# Designing a minibinder for a phage tail fiber protein

A methionine at the very start of the target chain lies in this binding site, alongside a set of strands and their connecting loops. The target is a phage tail fiber protein from Micromonosporaceae, possibly just one domain of it.

Target sequence: MPAIVQAQANKILDLTLGTSSPTMFTGAAKVRLTTGTAPTATTAGTELTGTGYTAGGSTITFSAASAGATTGPTSTLQWTNSSGGSWSIVGVEIWDSAGTPLRWWYGTFTGQPITVAAGNIFQISVGAISVSLS

The starting 78-residue minibinder: SEELAERRIKRLAELAKEKPNVSLFIARIESESGEYTYNINYSAGGEEEKSVELTVSEDEEEEFEKLLEEIIEEIASQ

Every structure and outcome here is a computed prediction, and none comes from an assay.

The binder's first strand pairs through its backbone with the target at I121, Q123, A128 and S130, while its first helix lies near the target's T71 and G127. Each variant mutates the running best, initially the starting design. Mutated residues always belong to the binder, and the partners they contact belong to the target.

## The first strand and its surroundings

Problem: Binder F25 packs against the target's M1, V92, F109, I124 and I129, while S31 grazes N120. Following F25L and S31N, how does predicted binding compare with the start?

Solution: It is better, and this variant becomes the running best. L25 rests against P2, V92, G107, T108 and F109, while N31 still only grazes N120. Elsewhere, binder E6 gains a hydrogen bond to target S125. A smaller, flexible hydrophobe may fit this patch more comfortably, though the two mutations are not separated.

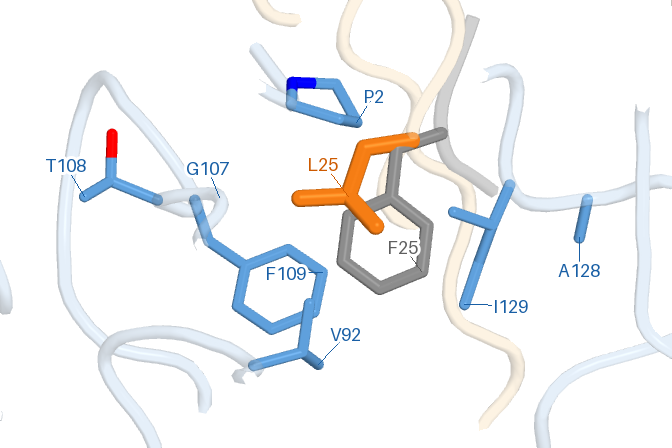
F25L near target P2, V92 and F109, with the old side chain gray, the new one orange and target residues blue. Only one of the repeated predictions is pictured each time, with dashes for its possible hydrogen bonds; some don't hold up in repeat predictions, and the text doesn't count them.

Problem: Binder R28 pairs with and packs against target Q123, E49 touches M1, and E18 brushes A67. Are E18I, R28Y and E49F a good idea or a bad idea?

Solution: A bad idea; predicted binding drops sharply. The complex cannot be modelled reliably, so there are no new contacts to interpret. Replacing charged residues with greasy or aromatic ones may cost useful polar interactions.

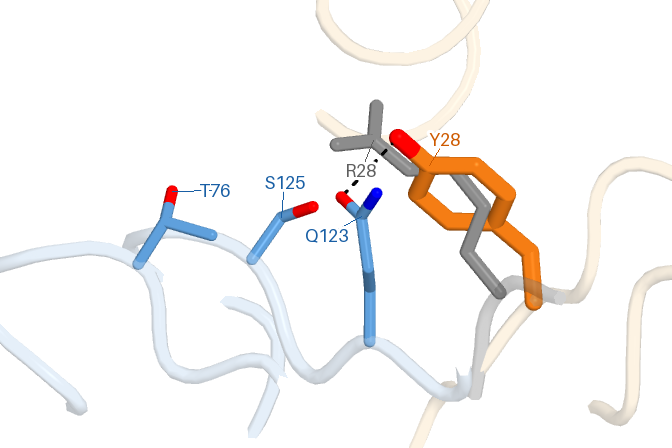
R28Y near target T76, Q123 and S125.

Problem: Binder L25 fills the patch by target V92 and F109, R28 bonds to Q123, and E53 skims Q112 and I114. Which direction does predicted binding move with L25E, R28K and E53I?

Solution: Steeply downward, again with no dependable binding arrangement. Glutamate at 25 is a plausible culprit, since burying a charge among nonpolar groups is costly, but it does not change alone.

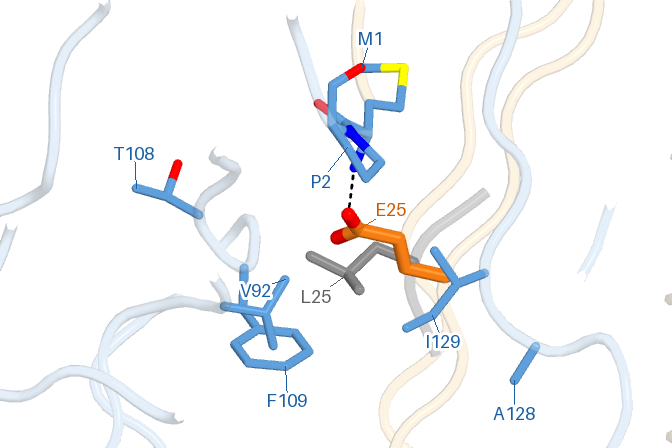
L25E near target V92, F109 and I129.

Problem: Binder N39 packs against target I114, N41 touches F109 and hydrogen-bonds to T110, and A16 lies lightly by A69, T71 and S130. Are A16N, N39Y and N41Y bad news?

Solution: Yes, predicted binding suffers badly. N16 meets A69 and Y39 keeps I114. Y41 packs against M1, F109 and T110 but loses the hydrogen bonds, and binder L25 slips off V92 and G107. The large rings may crowd this edge of the interface.

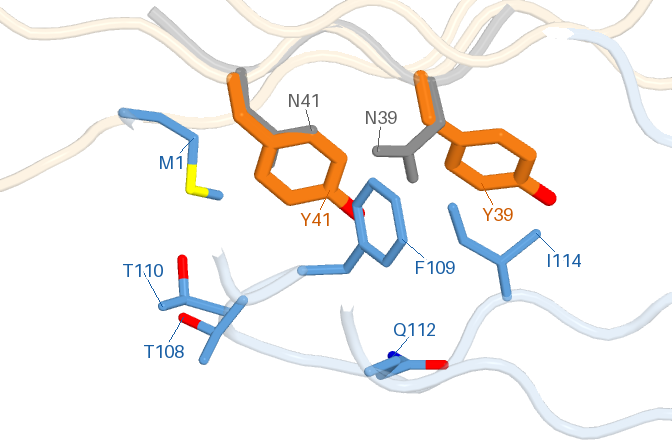
N41Y and N39Y near target F109, T110 and I114.

Problem: Binder E30 pairs with and packs against target I121, S51 bonds to T110's backbone, and E61 has no stable partner. Do E30L, S51N and E61F raise predicted binding?

Solution: They do, and all are carried forward. L30 and N51 keep their predecessors' contacts, and F61 stays clear of the target. Leucine is a natural neighbor for I121's hydrocarbon side chain, which may help, although the contacts change too little to assign credit.

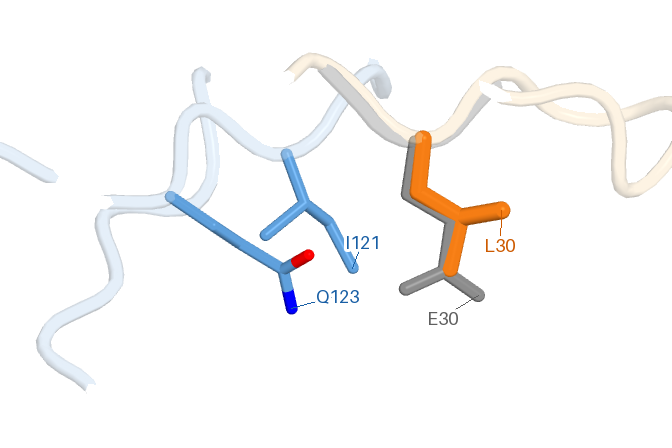
E30L near target I121 and Q123.

## Around the target's M1 and T110

Problem: Binder L24 pairs with target S130 through its backbone, and N51 bonds to T110's backbone. Following L24F and N51S, how does the binder compare with the running best?

Solution: It is predicted to bind far worse. F24 keeps the pairing and adds packing against A128, I129 and S130, while S51 loses the T110 bond. Serine makes that bond in earlier designs, so the bulky ring may be shifting the fit. Extra contact need not mean a better interface.

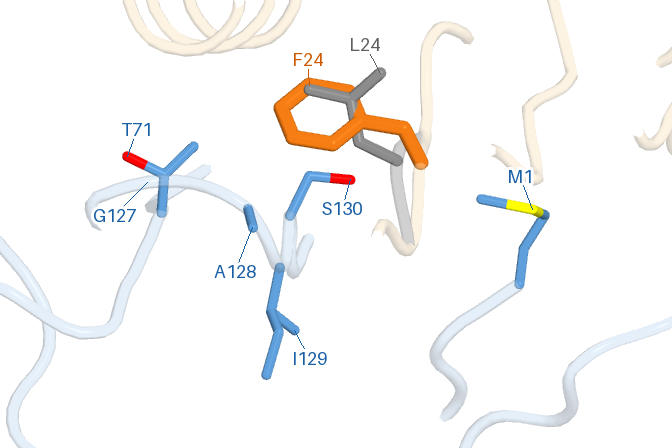
L24F near target A128, I129 and S130.

Problem: Binder N41 hydrogen-bonds to target T110, while E49 bonds to M1's backbone and packs against M1 and T110. Are N41T and E49L a good idea?

Solution: No; predicted binding drops. T41 retains only the bond to T110's backbone, plus some packing. L49 keeps its packing but loses the M1 bond, and binder N51 lets go of T110's backbone. The polar network here seems to matter.

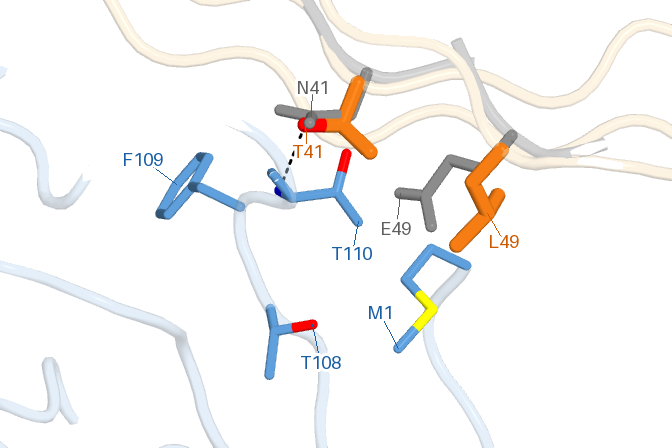
N41T and E49L near target M1 and T110.

Problem: Binder I9 skims target S125 and V126, Y42 brushes M1, and N51 bonds to T110's backbone. Which way does predicted binding move with I9L, Y42R and N51F?

Solution: A long way down. L9 and R42 have no lasting contacts, and F51 merely rests on T110. Phenylalanine has no polar side-chain group to replace asparagine's, which may explain part of the loss.

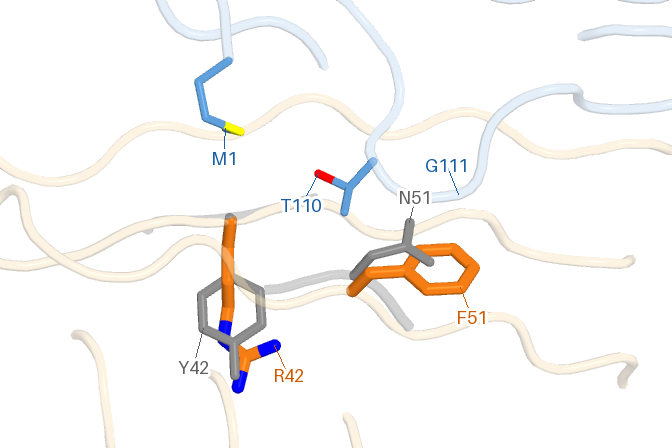
N51F and Y42R near target M1, T110 and G111.

Problem: Binder Y42 only brushes target M1, whereas E49 bonds to its backbone and packs against both M1 and T110. Are Y42F and E49M bad news?

Solution: Yes, predicted binding suffers greatly. Neither new residue holds on to the target, and binder L25 loses P2 and T108. Glutamate may help secure the target's N-terminus, and with it the neighboring patch, in a way methionine cannot.

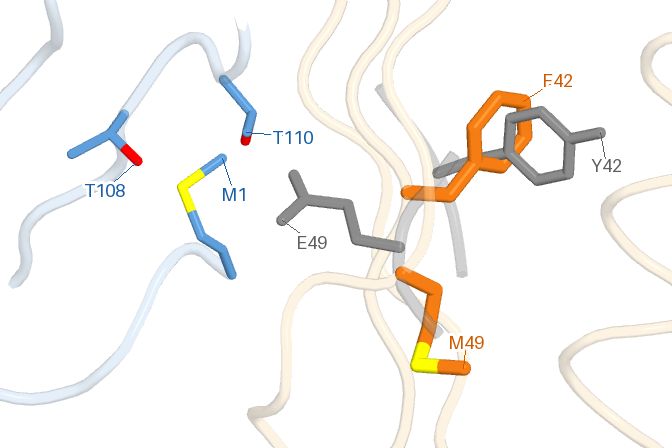
E49M and Y42F near target M1, T108 and T110.

Problem: Binder A16 grazes target A69, T71 and S130, E49 holds M1 and T110, and E53 hydrogen-bonds to Q112. Do A16D, E49N and E53V raise predicted binding?

Solution: They don't; they lower it greatly. D16 and V53 make no steady contact, and N49 only packs against M1. Polarity alone may be insufficient at 49, with glutamate's reach or charge also counting, though the other mutations cloud this reading.

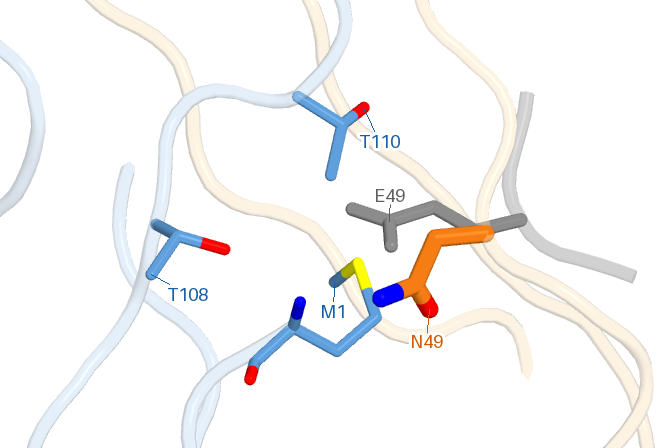
E49N near target M1, T108 and T110.

## The first helix and the strands beside it

Problem: Binder E6 hydrogen-bonds to target S125, E18 brushes A67, and N39 packs against I114. Following E6D, E18L and N39S, how does the binder compare with the running best?

Solution: It is expected to bind much worse. The shorter D6 scarcely reaches S125, while L18 and S39 keep the old contacts. Binder N41 also loses a bond to T110. These losses may contribute, but do not clearly explain so large a drop.

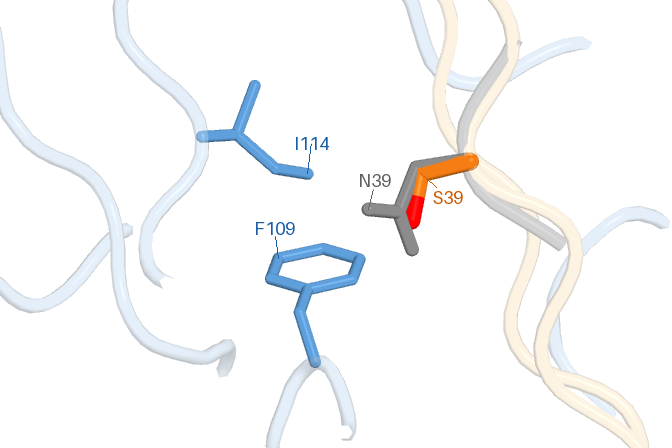
N39S near target F109 and I114.

Problem: Binder A13 packs against target T71 and G127, K17 against S63, and I29 against I114, V116 and N120. Are A13G, K17R and I29V a good idea or a bad idea?

Solution: A good idea; predicted affinity rises, making this the running best. G13 bonds to T71 through its backbone. R17 packs against S63, S66 and T70 and bonds to A64's backbone, while V29 touches only V116. Removing a methyl group may let the helix approach more closely, and arginine's broad polar tip suits a loop with exposed backbone oxygens. The credit stays with the combination.

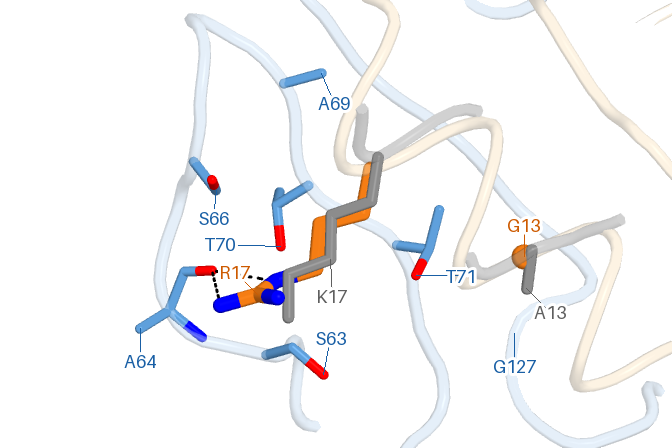
K17R and A13G near target S63, A64, S66, T70 and T71.

Problem: Binder L25 packs against target P2, G107, T108 and F109, and N41 hydrogen-bonds to T110. Which direction does predicted binding move with L25H and N41T?

Solution: Sharply downward. H25 bonds to M1's backbone but keeps only F109 of its packing partners, and T41 touches T110 without bonding. A polar ring probably fills leucine's place poorly, although N41T also appears in an earlier losing variant.

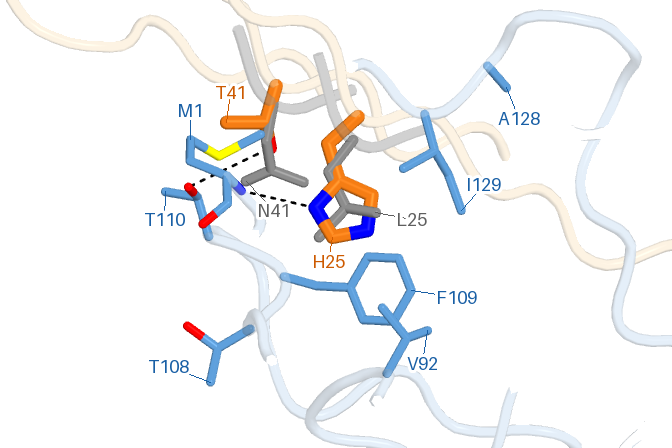
L25H and N41T near target M1, F109 and T110.

Problem: Binder E6 bonds to target S125, and S23 packs against M1. Are E6L and S23D bad news?

Solution: Yes, predicted binding suffers. D23 still touches M1, but L6 cannot make the S125 bond. Binder G13 and P20 also lose their bonds to target T71 and S132, suggesting that the helix and following loop sit less snugly.

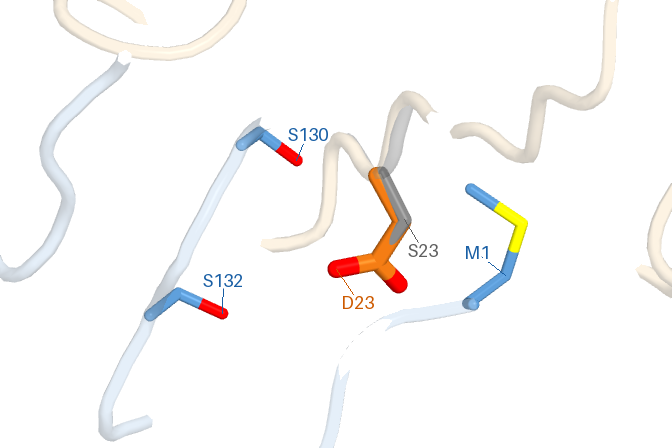
S23D near target M1, S130 and S132.

Problem: Binder G13 bonds to target T71, L25 covers P2, G107, T108 and F109, and V29 touches V116. Do G13A, L25I and V29I raise predicted binding?

Solution: They don't; it falls a long way. A13 touches G127 instead of bonding to T71, I25 loses T108, and I29 regains I114 and N120. Binder R17 releases S63 and A64. Since alanine and isoleucine at 13 and 29 are familiar from earlier designs, the size of the drop hints that isoleucine's branching also fits poorly at 25.

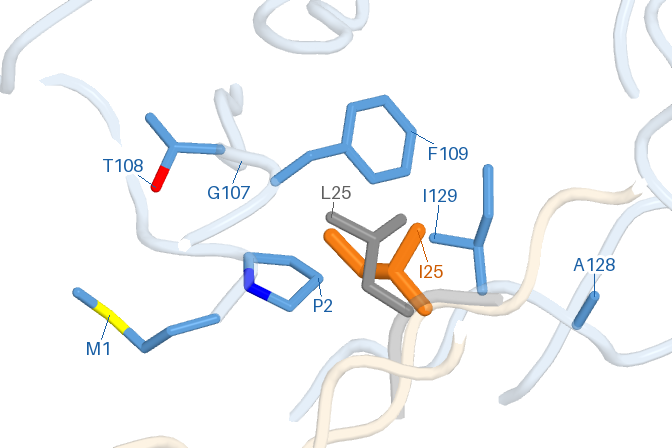
L25I near target P2, G107, T108 and F109.

## The paired strand and the F109 patch

Problem: Binder R28 and L30 pair with and pack against target Q123 and I121 respectively, while E32 skims A118, G119 and N120. Following R28K, L30M and E32L, how does the binder compare with the running best?

Solution: It is predicted to bind worse. The pairing survives, K28 adds a bond to S125, M30 also reaches Q123, and L32 packs against G119 and bonds to N120 through its backbone. Binder E49 loses its packing on T110, but the contacts offer no clear explanation.

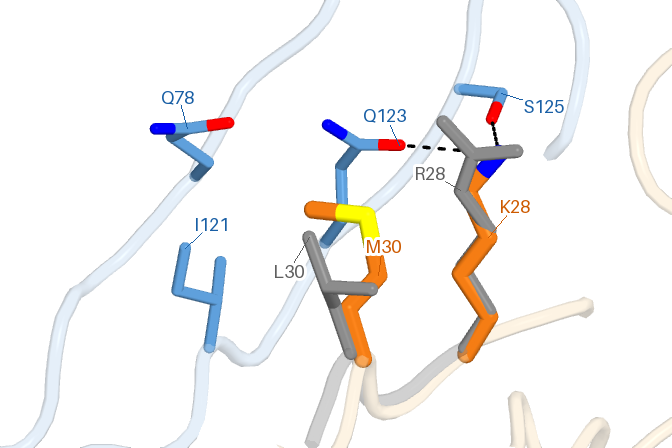
R28K and L30M near target I121, Q123 and S125.

Problem: Binder L25 sits in the target's F109 patch, N39 packs against I114, and Y42 brushes M1. Are L25T, N39Q and Y42M a good idea?

Solution: No; predicted binding drops steeply. T25 touches only F109, Q39 keeps I114, and M42 has no stable partner. The binder's helix also loses its bonds to target S125 and T71. Threonine is probably too small and polar to fill the patch.

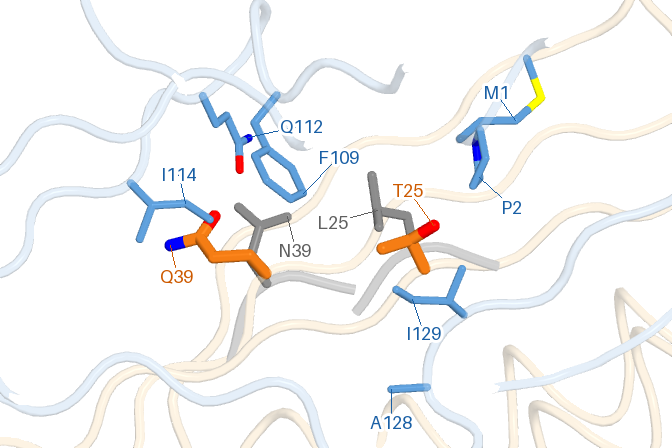
L25T and N39Q near target P2, F109 and I114.

## What this target wants

The overall best is the A13G, K17R and I29V variant, which also carries F25L, S31N, E30L, S51N and E61F. Its interface is modelled with confidence, and it is predicted to bind far better than the start.

Final sequence: SEELAERRIKRLGELAREKPNVSLLIARVLNESGEYTYNINYSAGGEEEKNVELTVSEDEFEEFEKLLEEIIEEIASQ

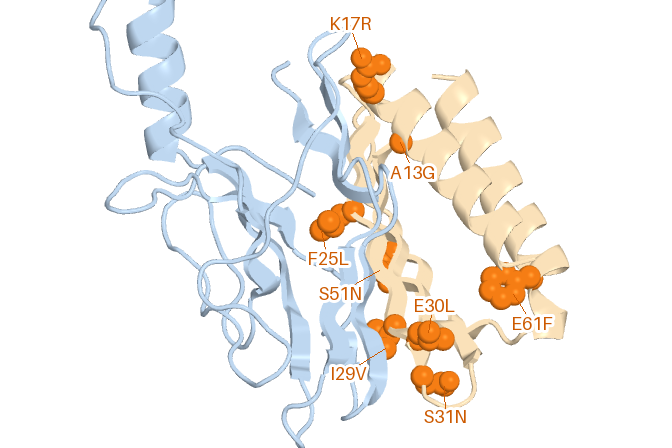
The final complex, with the target pale blue, the binder pale orange and side chains that differ from the start as orange spheres.

The predictions favor a binder strand whose positions 24, 26, 28 and 30 pair with the target's S130, A128, Q123 and I121. Along it, they prefer leucine at 25 against target F109, valine at 29 by V116, and leucine at 30 by I121, with arginine retained at 28.

Around the target's M1 and T110, they favor hydrogen-bonding side chains: binder N41, E49 and N51. On the helix, they favor E6 reaching target S125, tiny G13 by T71, and long R17 against the loop around A64.

They argue against charged, polar or beta-branched residues at binder position 25, large rings at 24, 39, 41 and 51, and replacing the glutamates at 6 and 49. Because every variant combines mutations, these preferences are inferences about each position.